Substitutions in a nanobody against a Panacea domain protein

The target is an antitoxin SocA-like Panacea domain-containing protein from Gammaproteobacteria.

Target sequence: MTYTPSFDEAKTAQLAAYFTSKNEGEIYHLMLMKLLYISDRNALATLGHTISDDNYASMNYGPVLLNTLSLIDGSVRSTNGLWSQLLSPSMNYKISLLADGEVDTGYLSEAELEIADAVFNQFGRMNRFDLADKTHEFSEWNDPHGSATPIQYMDILKAVGFEDEDAVSVLQELQDVKVAKEFLNSL

Starting nanobody, numbered sequentially rather than by an antibody scheme: QVQLQESGGGLVQPGGSLRLSCAASGFNIDGAVMSWVRQAPGEGREWVSSIDFWGGRTYYADSVKGRFTIARDNVKNTLYLLMDSLKSDDTAVYYCAKSLDVKDVFSGMSYWGQGTQVTVSS

A model of the two together, with the target as the first chain:
Amino acid sequence: MTYTPSFDEAKTAQLAAYFTSKNEGEIYHLMLMKLLYISDRNALATLGHTISDDNYASMNYGPVLLNTLSLIDGSVRSTNGLWSQLLSPSMNYKISLLADGEVDTGYLSEAELEIADAVFNQFGRMNRFDLADKTHEFSEWNDPHGSATPIQYMDILKAVGFEDEDAVSVLQELQDVKVAKEFLNSL
Amino acid sequence: QVQLQESGGGLVQPGGSLRLSCAASGFNIDGAVMSWVRQAPGEGREWVSSIDFWGGRTYYADSVKGRFTIARDNVKNTLYLLMDSLKSDDTAVYYCAKSLDVKDVFSGMSYWGQGTQVTVSS
């Protein structure tokens, strides 16, 4: 079963800004990356879809969101999306919230925000390297020995407890919804 | 556009020192794994050193440990390789590279500069 994600920058940017706001307006990008991954993992487990719809890989410091990583390092410009409006370029391993007011979360559902709140409450105040080590406990993570290795959505679904047949059904539903949305957007 | 431009190479005597620079544009250097790779005449490319973007951990090939230092200046968006105790075996074109992780430098997902020549000769 093959699922092809379609990165949702708007939702991802709002979620990143939400976490950054919870961390007093500045956050290490390692911490942010793990909070985003765990949020996506938990959304897949409980809602049947991720929040970011990113691509994932195992790295030495745990799982990462690949499109989000390119936004953090600035190699992909966010001229038509929310990332550059909400979040600073990376400096000294951190990013900062660009606005002082409440973070807009209009692209995020109530269920997604509940997941984000639970993830931050559980992990958001850990030492960032201790959290990275904790994500090595995820069975979908494989030690890449210094070379990033893809994590498939199927691997995540099995790691969070889906049997093979149920995981295939979840992926099929994700793909069907994505195809339907792309068709409707083309009208 | 990701662009990398190396400089600082030259001719040096054995035991000498050089500092190589790599000016980066189109991305923030402290958000990526940055590496130095070298290629001696007629040989394949050899990984030399890397610095990661999570906390700045550095990695070195055994052949250069204790002699070479990788560093970066996030304000100038520039990567450095400080080379001490140079040997004739260090003669090569030195490349700066951006990659996803340390050992991904030789993958098709990496970005490379044009290189700078270092020649160690008595």

Every structure and every effect on binding here is a computational prediction, not a measurement.

The first mutant combines N28D, G55E and D101S. In the starting parent, CDR1's N28 shares a backbone hydrogen bond with target D73, CDR2's G55 grazes target Y93 and F129, and CDR3's D101 rests on target M59, G146 and S147. What happens to binding? It is predicted to go down. E55 hydrogen-bonds to target Y61, but S101 leaves target M59, and binder D30 and F53 each lose a hydrogen bond. Those losses may outweigh the gains, though no single substitution can be blamed.

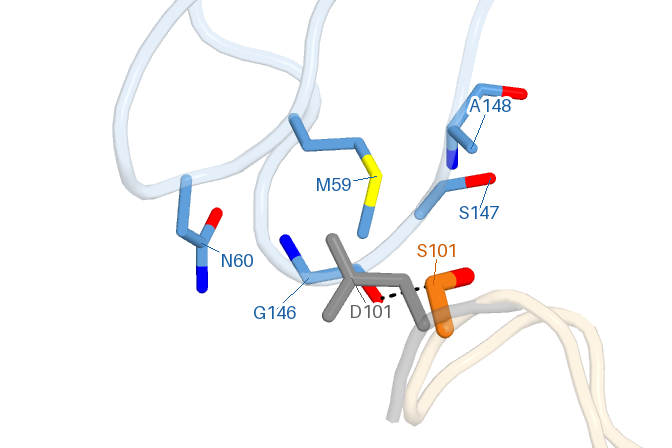
D101S near target M59, G146 and S147, with the old side chain gray, the new one orange and target residues blue. Throughout, dashed lines are the polar contacts of just the one model drawn; the text goes by what most predictions agree on, which may be fewer bonds.

Now pair G55E with G31L, which replaces a CDR1 glycine lightly touching target H29, D73 and S90. Does this damage binding? It does: predicted binding suffers badly, and the nanobody cannot be placed reliably. Leucine may be too bulky here, but the mutant does not isolate it.

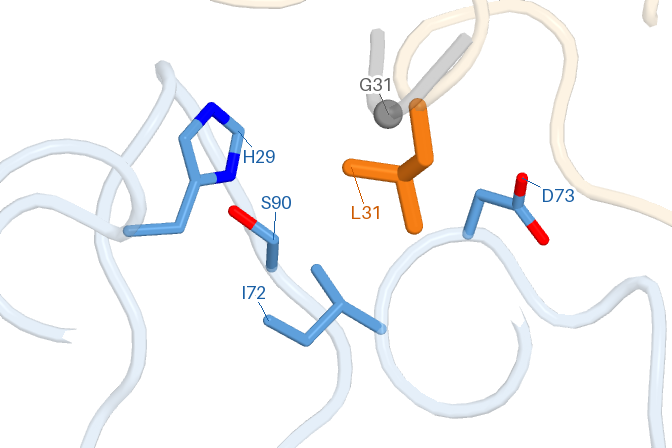
G31L beside target H29, I72, D73 and S90.

Take the same glycine and make G31P alone. Would you call that affinity-enhancing, affinity-reducing or neutral? Affinity-reducing, by prediction. Proline nestles against target H29, I72, D73 and S90, while binder L100 loses target M59. The local fit may come at a cost to CDR3 in this parent.

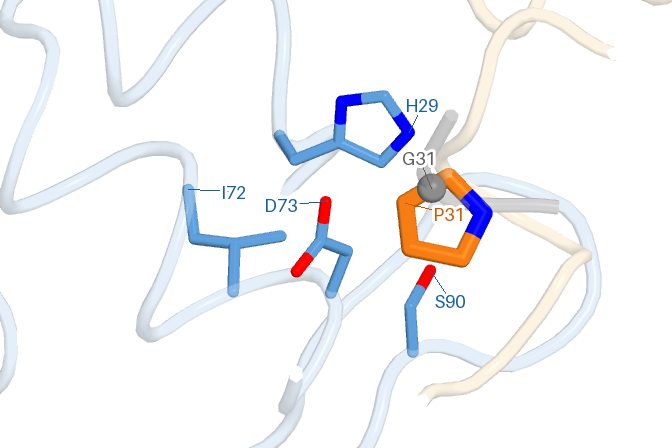
G31P among target H29, I72, D73 and S90.

Next door, binder D30 hydrogen-bonds to target S90 and to the backbone of target N92 and Y93. Weaker or stronger with D30Q? Weaker, in the model. Glutamine lies along the same loop but keeps only the bond to N92. The shorter, charged aspartate probably suits this cluster of hydrogen-bond donors better.

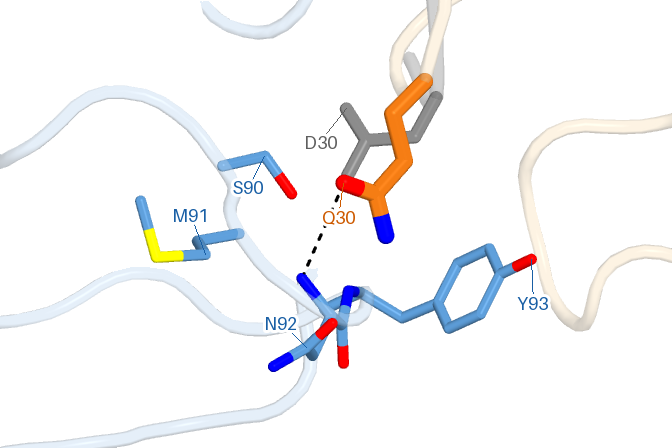
D30Q against target S90, M91, N92 and Y93.

F27T removes a CDR1 ring resting on target S75, and G55L adds bulk near target Y93 and F129. Does the pair disrupt association? Yes, the predicted disruption is severe, with no dependable binding arrangement. Losing the ring or crowding CDR2 could each be responsible.

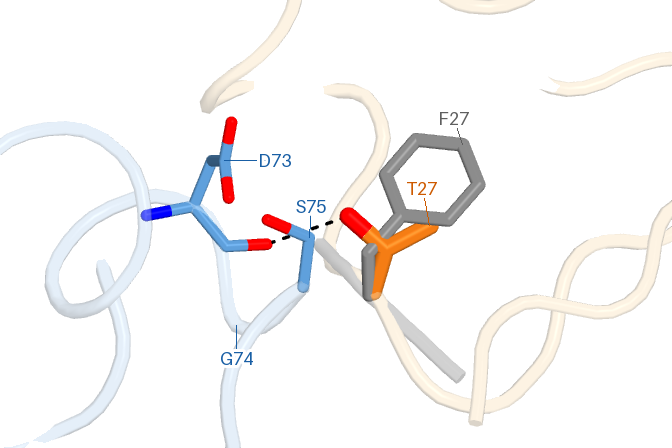
F27T near target D73, G74 and S75.

Consider N28D, beside target D73, together with D101N and D104N in CDR3. Binder D101 touches target M59, G146 and S147, and binder D104 hydrogen-bonds to target S147 and the A148 backbone. What becomes of binding? It is predicted to fall sharply, and no credible complex forms. The CDR3 carboxylates may matter, but neither is tested separately.

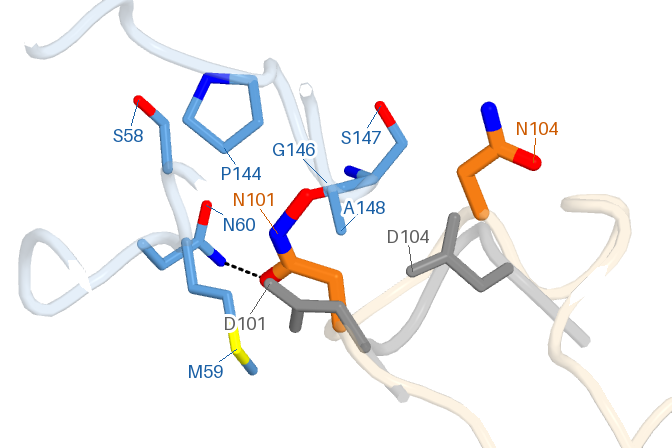
D101N and D104N near target M59, G146, S147 and A148.

Binder Y59, in CDR2, only brushes target Y61. Does Y59H do any harm? It does; modelled binding suffers. Histidine makes no lasting contact, and in CDR3, D101 loses target S147 and V102 its backbone bond to target G146. The tyrosine may help seat the nanobody indirectly.

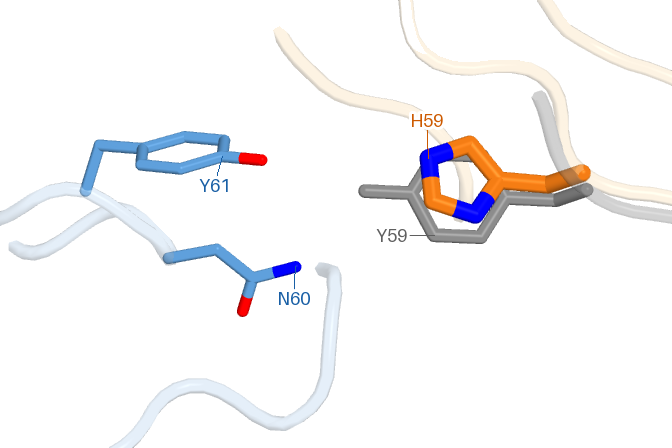
Y59H near target N60 and Y61.

In CDR2, F53 lays its ring on target M59 and L69 while its backbone hydrogen-bonds to target H29. Is F53G enhancing, reducing or neutral for affinity? It is predicted to be enhancing, and this mutant becomes the parent. The bond to H29 survives, and binder D101 gains one to the target N60 backbone, though binder K103 loses one to target H145. Shedding the ring perhaps lets the loops settle more comfortably.

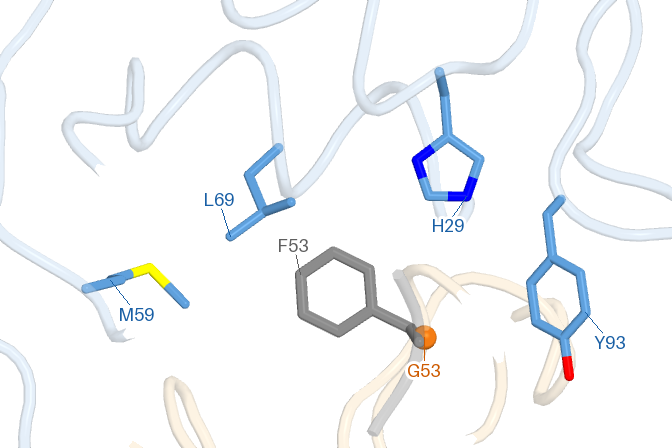
F53G with target H29, M59, L69 and Y93.

Another CDR2 residue, R57, makes only glancing contact with target Y61. Is the binder weaker or stronger with R57N? Much weaker, by prediction, with no trustworthy placement on the target. So faint a contact does not explain so large a loss.

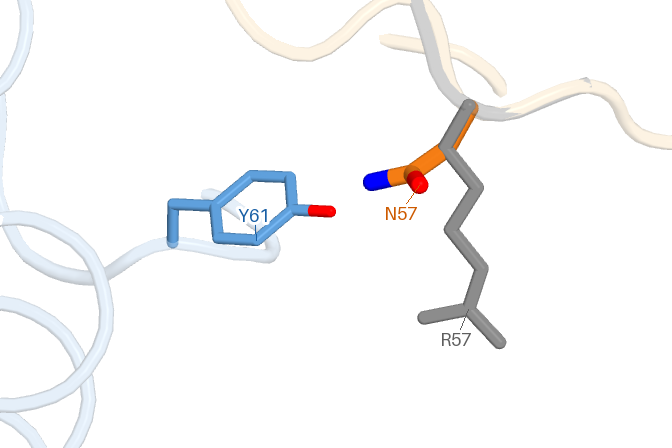
R57N near target Y61, with the mutant laid onto the parent's pose.

Now combine G55F, G56M and D101M. Binder G55 sits near target F129, the backbone of binder G56 hydrogen-bonds to target Y93, and binder D101 bonds to the target N60 backbone. Is association disrupted? Yes, it is computed to weaken. F55 meets target L30, Y61 and F129, M56 leans on Y93, and M101 spreads across the target loops bearing N60 and G146. Yet hydrogen bonds disappear at binder positions 30, 53, 56 and 101, and the added hydrophobic contact apparently cannot replace them.

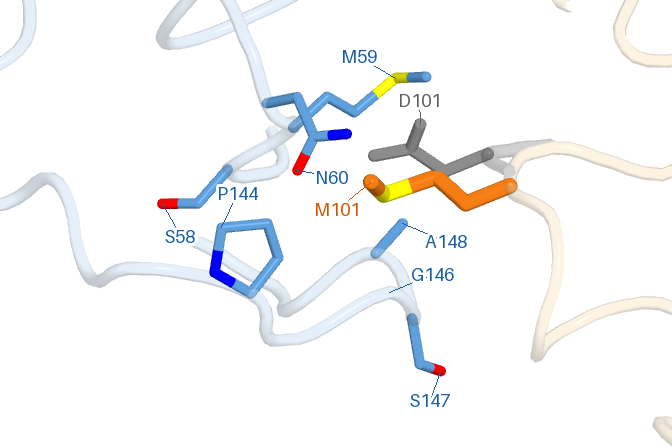
D101M among target M59, N60, P144, G146, S147 and A148.

Return to N28D and G55E, this time as a pair. In this parent, N28 bonds to the backbones of target D73 and S90, and G55 still skims target Y93 and F129. What happens to binding? It is expected to stay about the same, and the parent is kept. E55 gains a hydrogen bond to target Y61, while D28 lacks the bond to S90 and binder D101 loses its bond to target N60. The changes plausibly cancel.

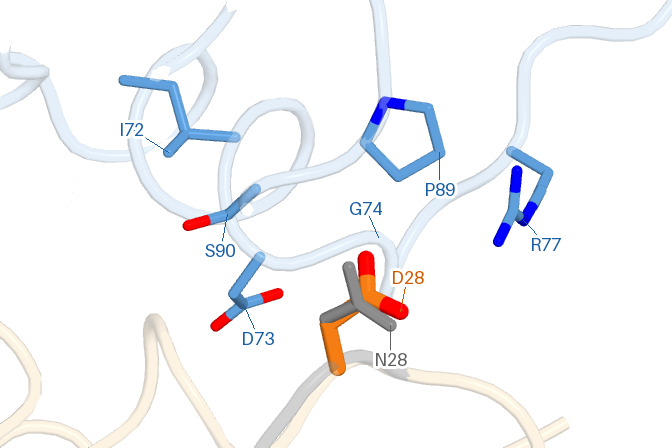
N28D near target D73, G74, P89 and S90.

The next mutant carries G31P, V33S and D101S. Binder G31 lightly touches target H29, D73 and S90, V33 in CDR1 has no steady partner, and binder D101 meets target M59, N60 and G146. Is binding damaged? It isn't; predicted binding improves, and all three substitutions pass into the parent. P31 fits against target H29, I72, D73 and S90, S101 bonds to the backbone of target G146 and S147, binder W54 gains target M59, and binder K103 regains target H145. Proline alone was unfavorable earlier, so its effect may depend on F53G or on its companions here.

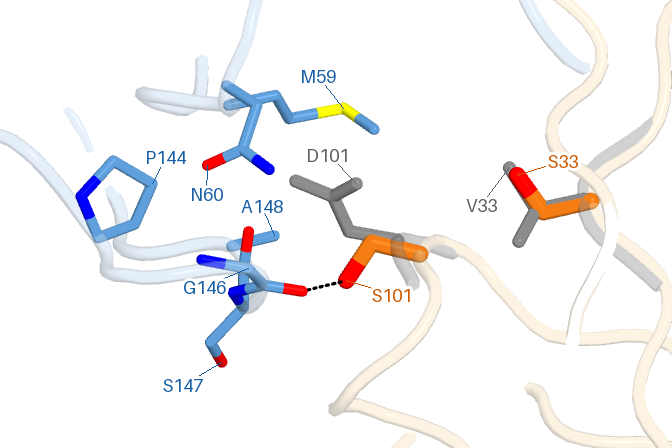
D101S and V33S, with target M59, N60, G146 and S147.

Within CDR1, try N28L, D30I and P31S together. Binder N28 and D30 both hydrogen-bond to the target's S90 to Y93 loop, and P31 sits against target H29, I72, D73 and S90. How would you classify the effect on affinity? Strongly reducing, in the prediction. S31 bonds to target S90 but leaves H29, L28 keeps only its backbone hydrogen bond to target D73, and I30 makes none of aspartate's bonds. Losing that polar network is a likely cause, in keeping with D30Q.

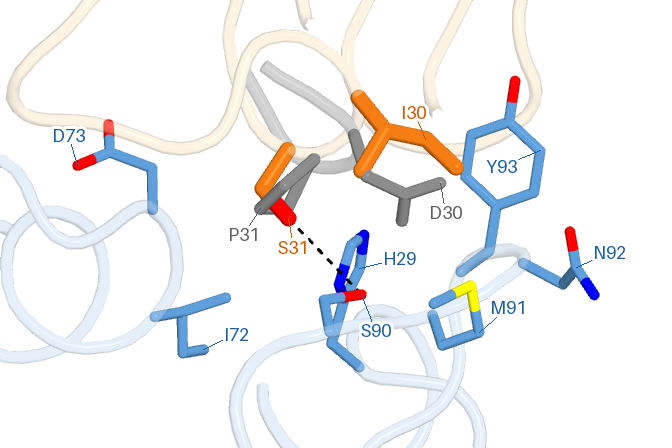
D30I and P31S with target I72, D73, S90, N92 and Y93.

A32D changes a CDR1 alanine just within reach of target D73, and G56A changes the CDR2 glycine whose backbone bonds to target Y93. Weaker or stronger with both? Far weaker, as modelled. D32 presses its negative charge against D73, and A56 loses the bond to Y93. Repulsion and the missing bond may both contribute.

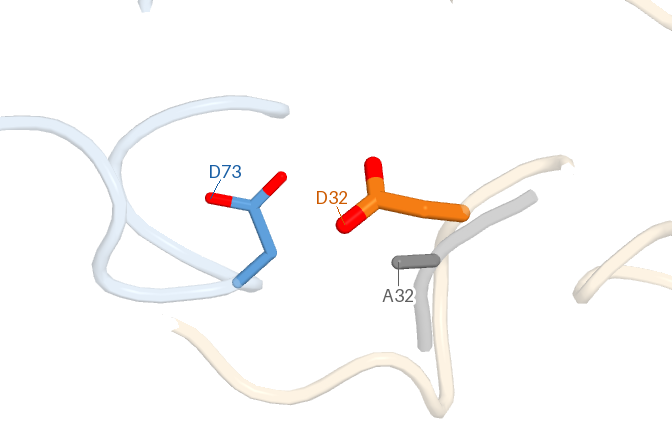
A32D beside target D73.

N28Y puts a ring where the binder's asparagine bonds to target D73 and S90, and R57L replaces the arginine near target Y61. Do they disrupt association? No, predicted association is about the same, and the parent stays. Y28 trades the S90 bond for packing against target D73, G74 and P89, while L57 still only grazes Y61. Position 57 therefore seems not to require a positive charge, at least in this combination.

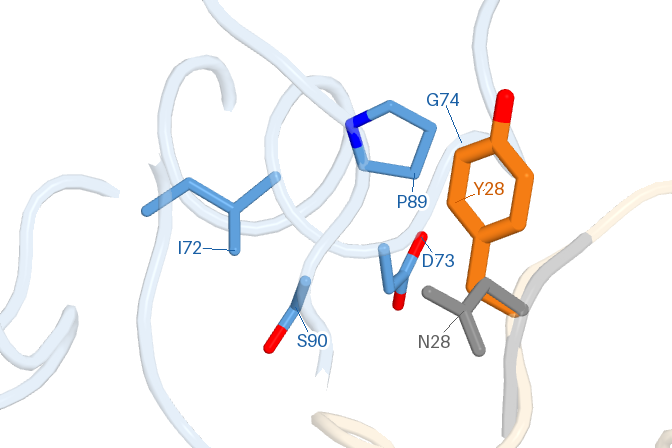
N28Y with target D73, G74, P89 and S90.

Take D52N, G55A and S101R. In CDR2, D52 lightly touches target Y61 and Y93, and G55 target Y93 and F129; in CDR3, S101 bonds to the backbone of target G146 and S147. Where does binding go? It is predicted to drop steeply. A55 reaches target F129, but R101 hardly engages, and binder K103 loses its bonds to target H145 and G146. Arginine may unseat CDR3, although the CDR2 substitutions could share the blame.

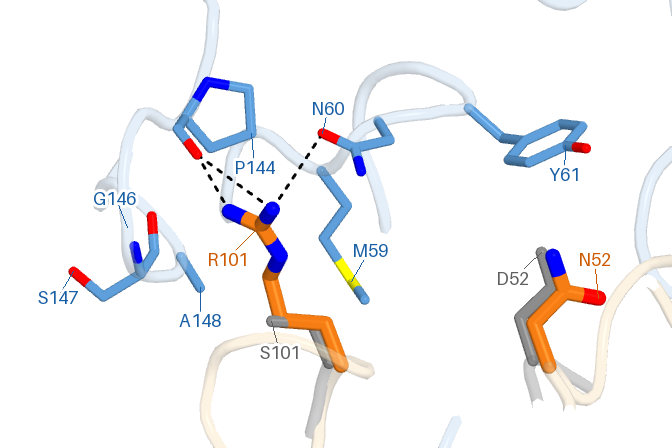
S101R and D52N near target Y61, G146, S147 and A148.

S101D restores aspartate in place of that serine, and K103H replaces a CDR3 lysine lying along target H145, G146 and S147. Does the pair hurt binding? It doesn't; computed binding improves, and this mutant becomes the parent. D101 again touches target M59 and bonds to the N60 backbone, while H103 lies against target N60 and G146. Binder W54 and L100 give up some packing, so closer engagement of N60 may be what pays, though neither substitution can take sole credit.

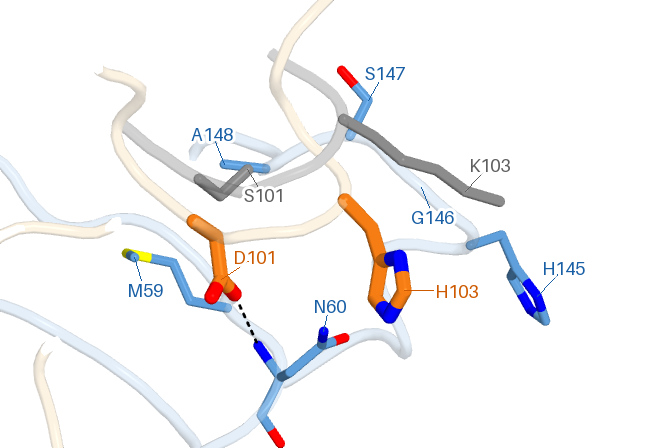
K103H and S101D with target M59, N60, H145 and G146.

Binder D30 still hydrogen-bonds to target S90, N92 and Y93, and D30L offers a similar shape without the polarity. Enhancing, reducing or neutral? Predicted affinity is greatly reduced, and no convincing bound position emerges. Leucine's side chain cannot accept hydrogen bonds, which probably explains the loss.

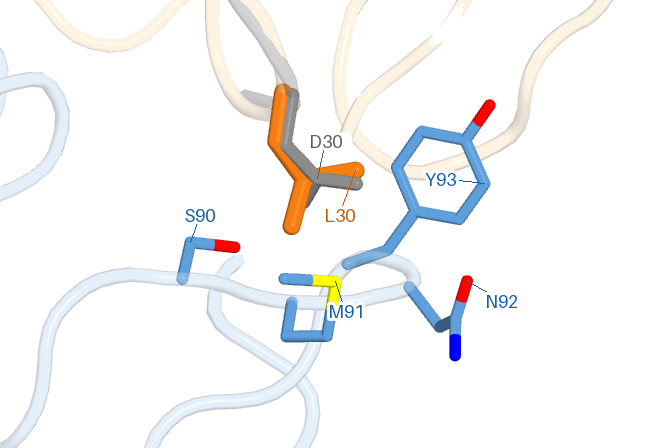
D30L near target S90, M91, N92 and Y93, with the mutant laid onto the parent's pose.

The best design overall carries G31P, V33S, F53G and K103H, and is predicted to bind far better than the start, with a confidently modelled interface.

Its sequence: QVQLQESGGGLVQPGGSLRLSCAASGFNIDPASMSWVRQAPGEGREWVSSIDGWGGRTYYADSVKGRFTIARDNVKNTLYLLMDSLKSDDTAVYYCAKSLDVHDVFSGMSYWGQGTQVTVSS

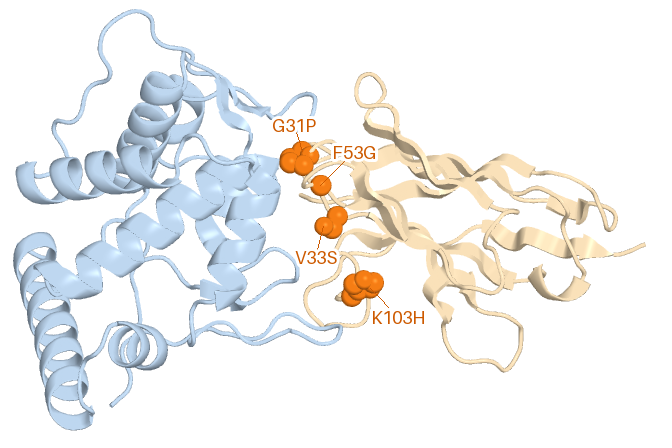
The final complex, with the target pale blue, the binder pale orange and side chains that differ from the start as orange spheres.

So what does this target want from a binder? The predictions most clearly favor aspartate at binder position 30, hydrogen-bonded to the target's S90 to Y93 loop. Around target D73, they favor a design with a backbone bond from position 28, a salt bridge from K98 and F27 resting on nearby target S75. Proline at 31 is favored only in the company of other substitutions.

In CDR2, the favored arrangement has glycines at 53 and 56, whose backbones bond to target H29 and Y93, with the large ring of W54 against target H29, L30, Y61, V64 and L69. Framework R72 also holds target Y93. In CDR3, L100 covers target L66, D101 and H103 meet target N60, and D104 bonds to target S147 and A148. Position 101 appears to suit a short polar side chain, aspartate or serine depending on its neighbors. Binder W54, R72, K98 and L100 are never varied, so their roles rest on modelled contacts alone.

The predictions disfavor glutamine or hydrophobic residues at binder position 30, and combinations that put an acid at 32 or a long side chain at 101. They also caution against treating lightly touching residues such as binder R57 and Y59 as free to change, and against buying extra packing at the price of a hydrogen-bond network.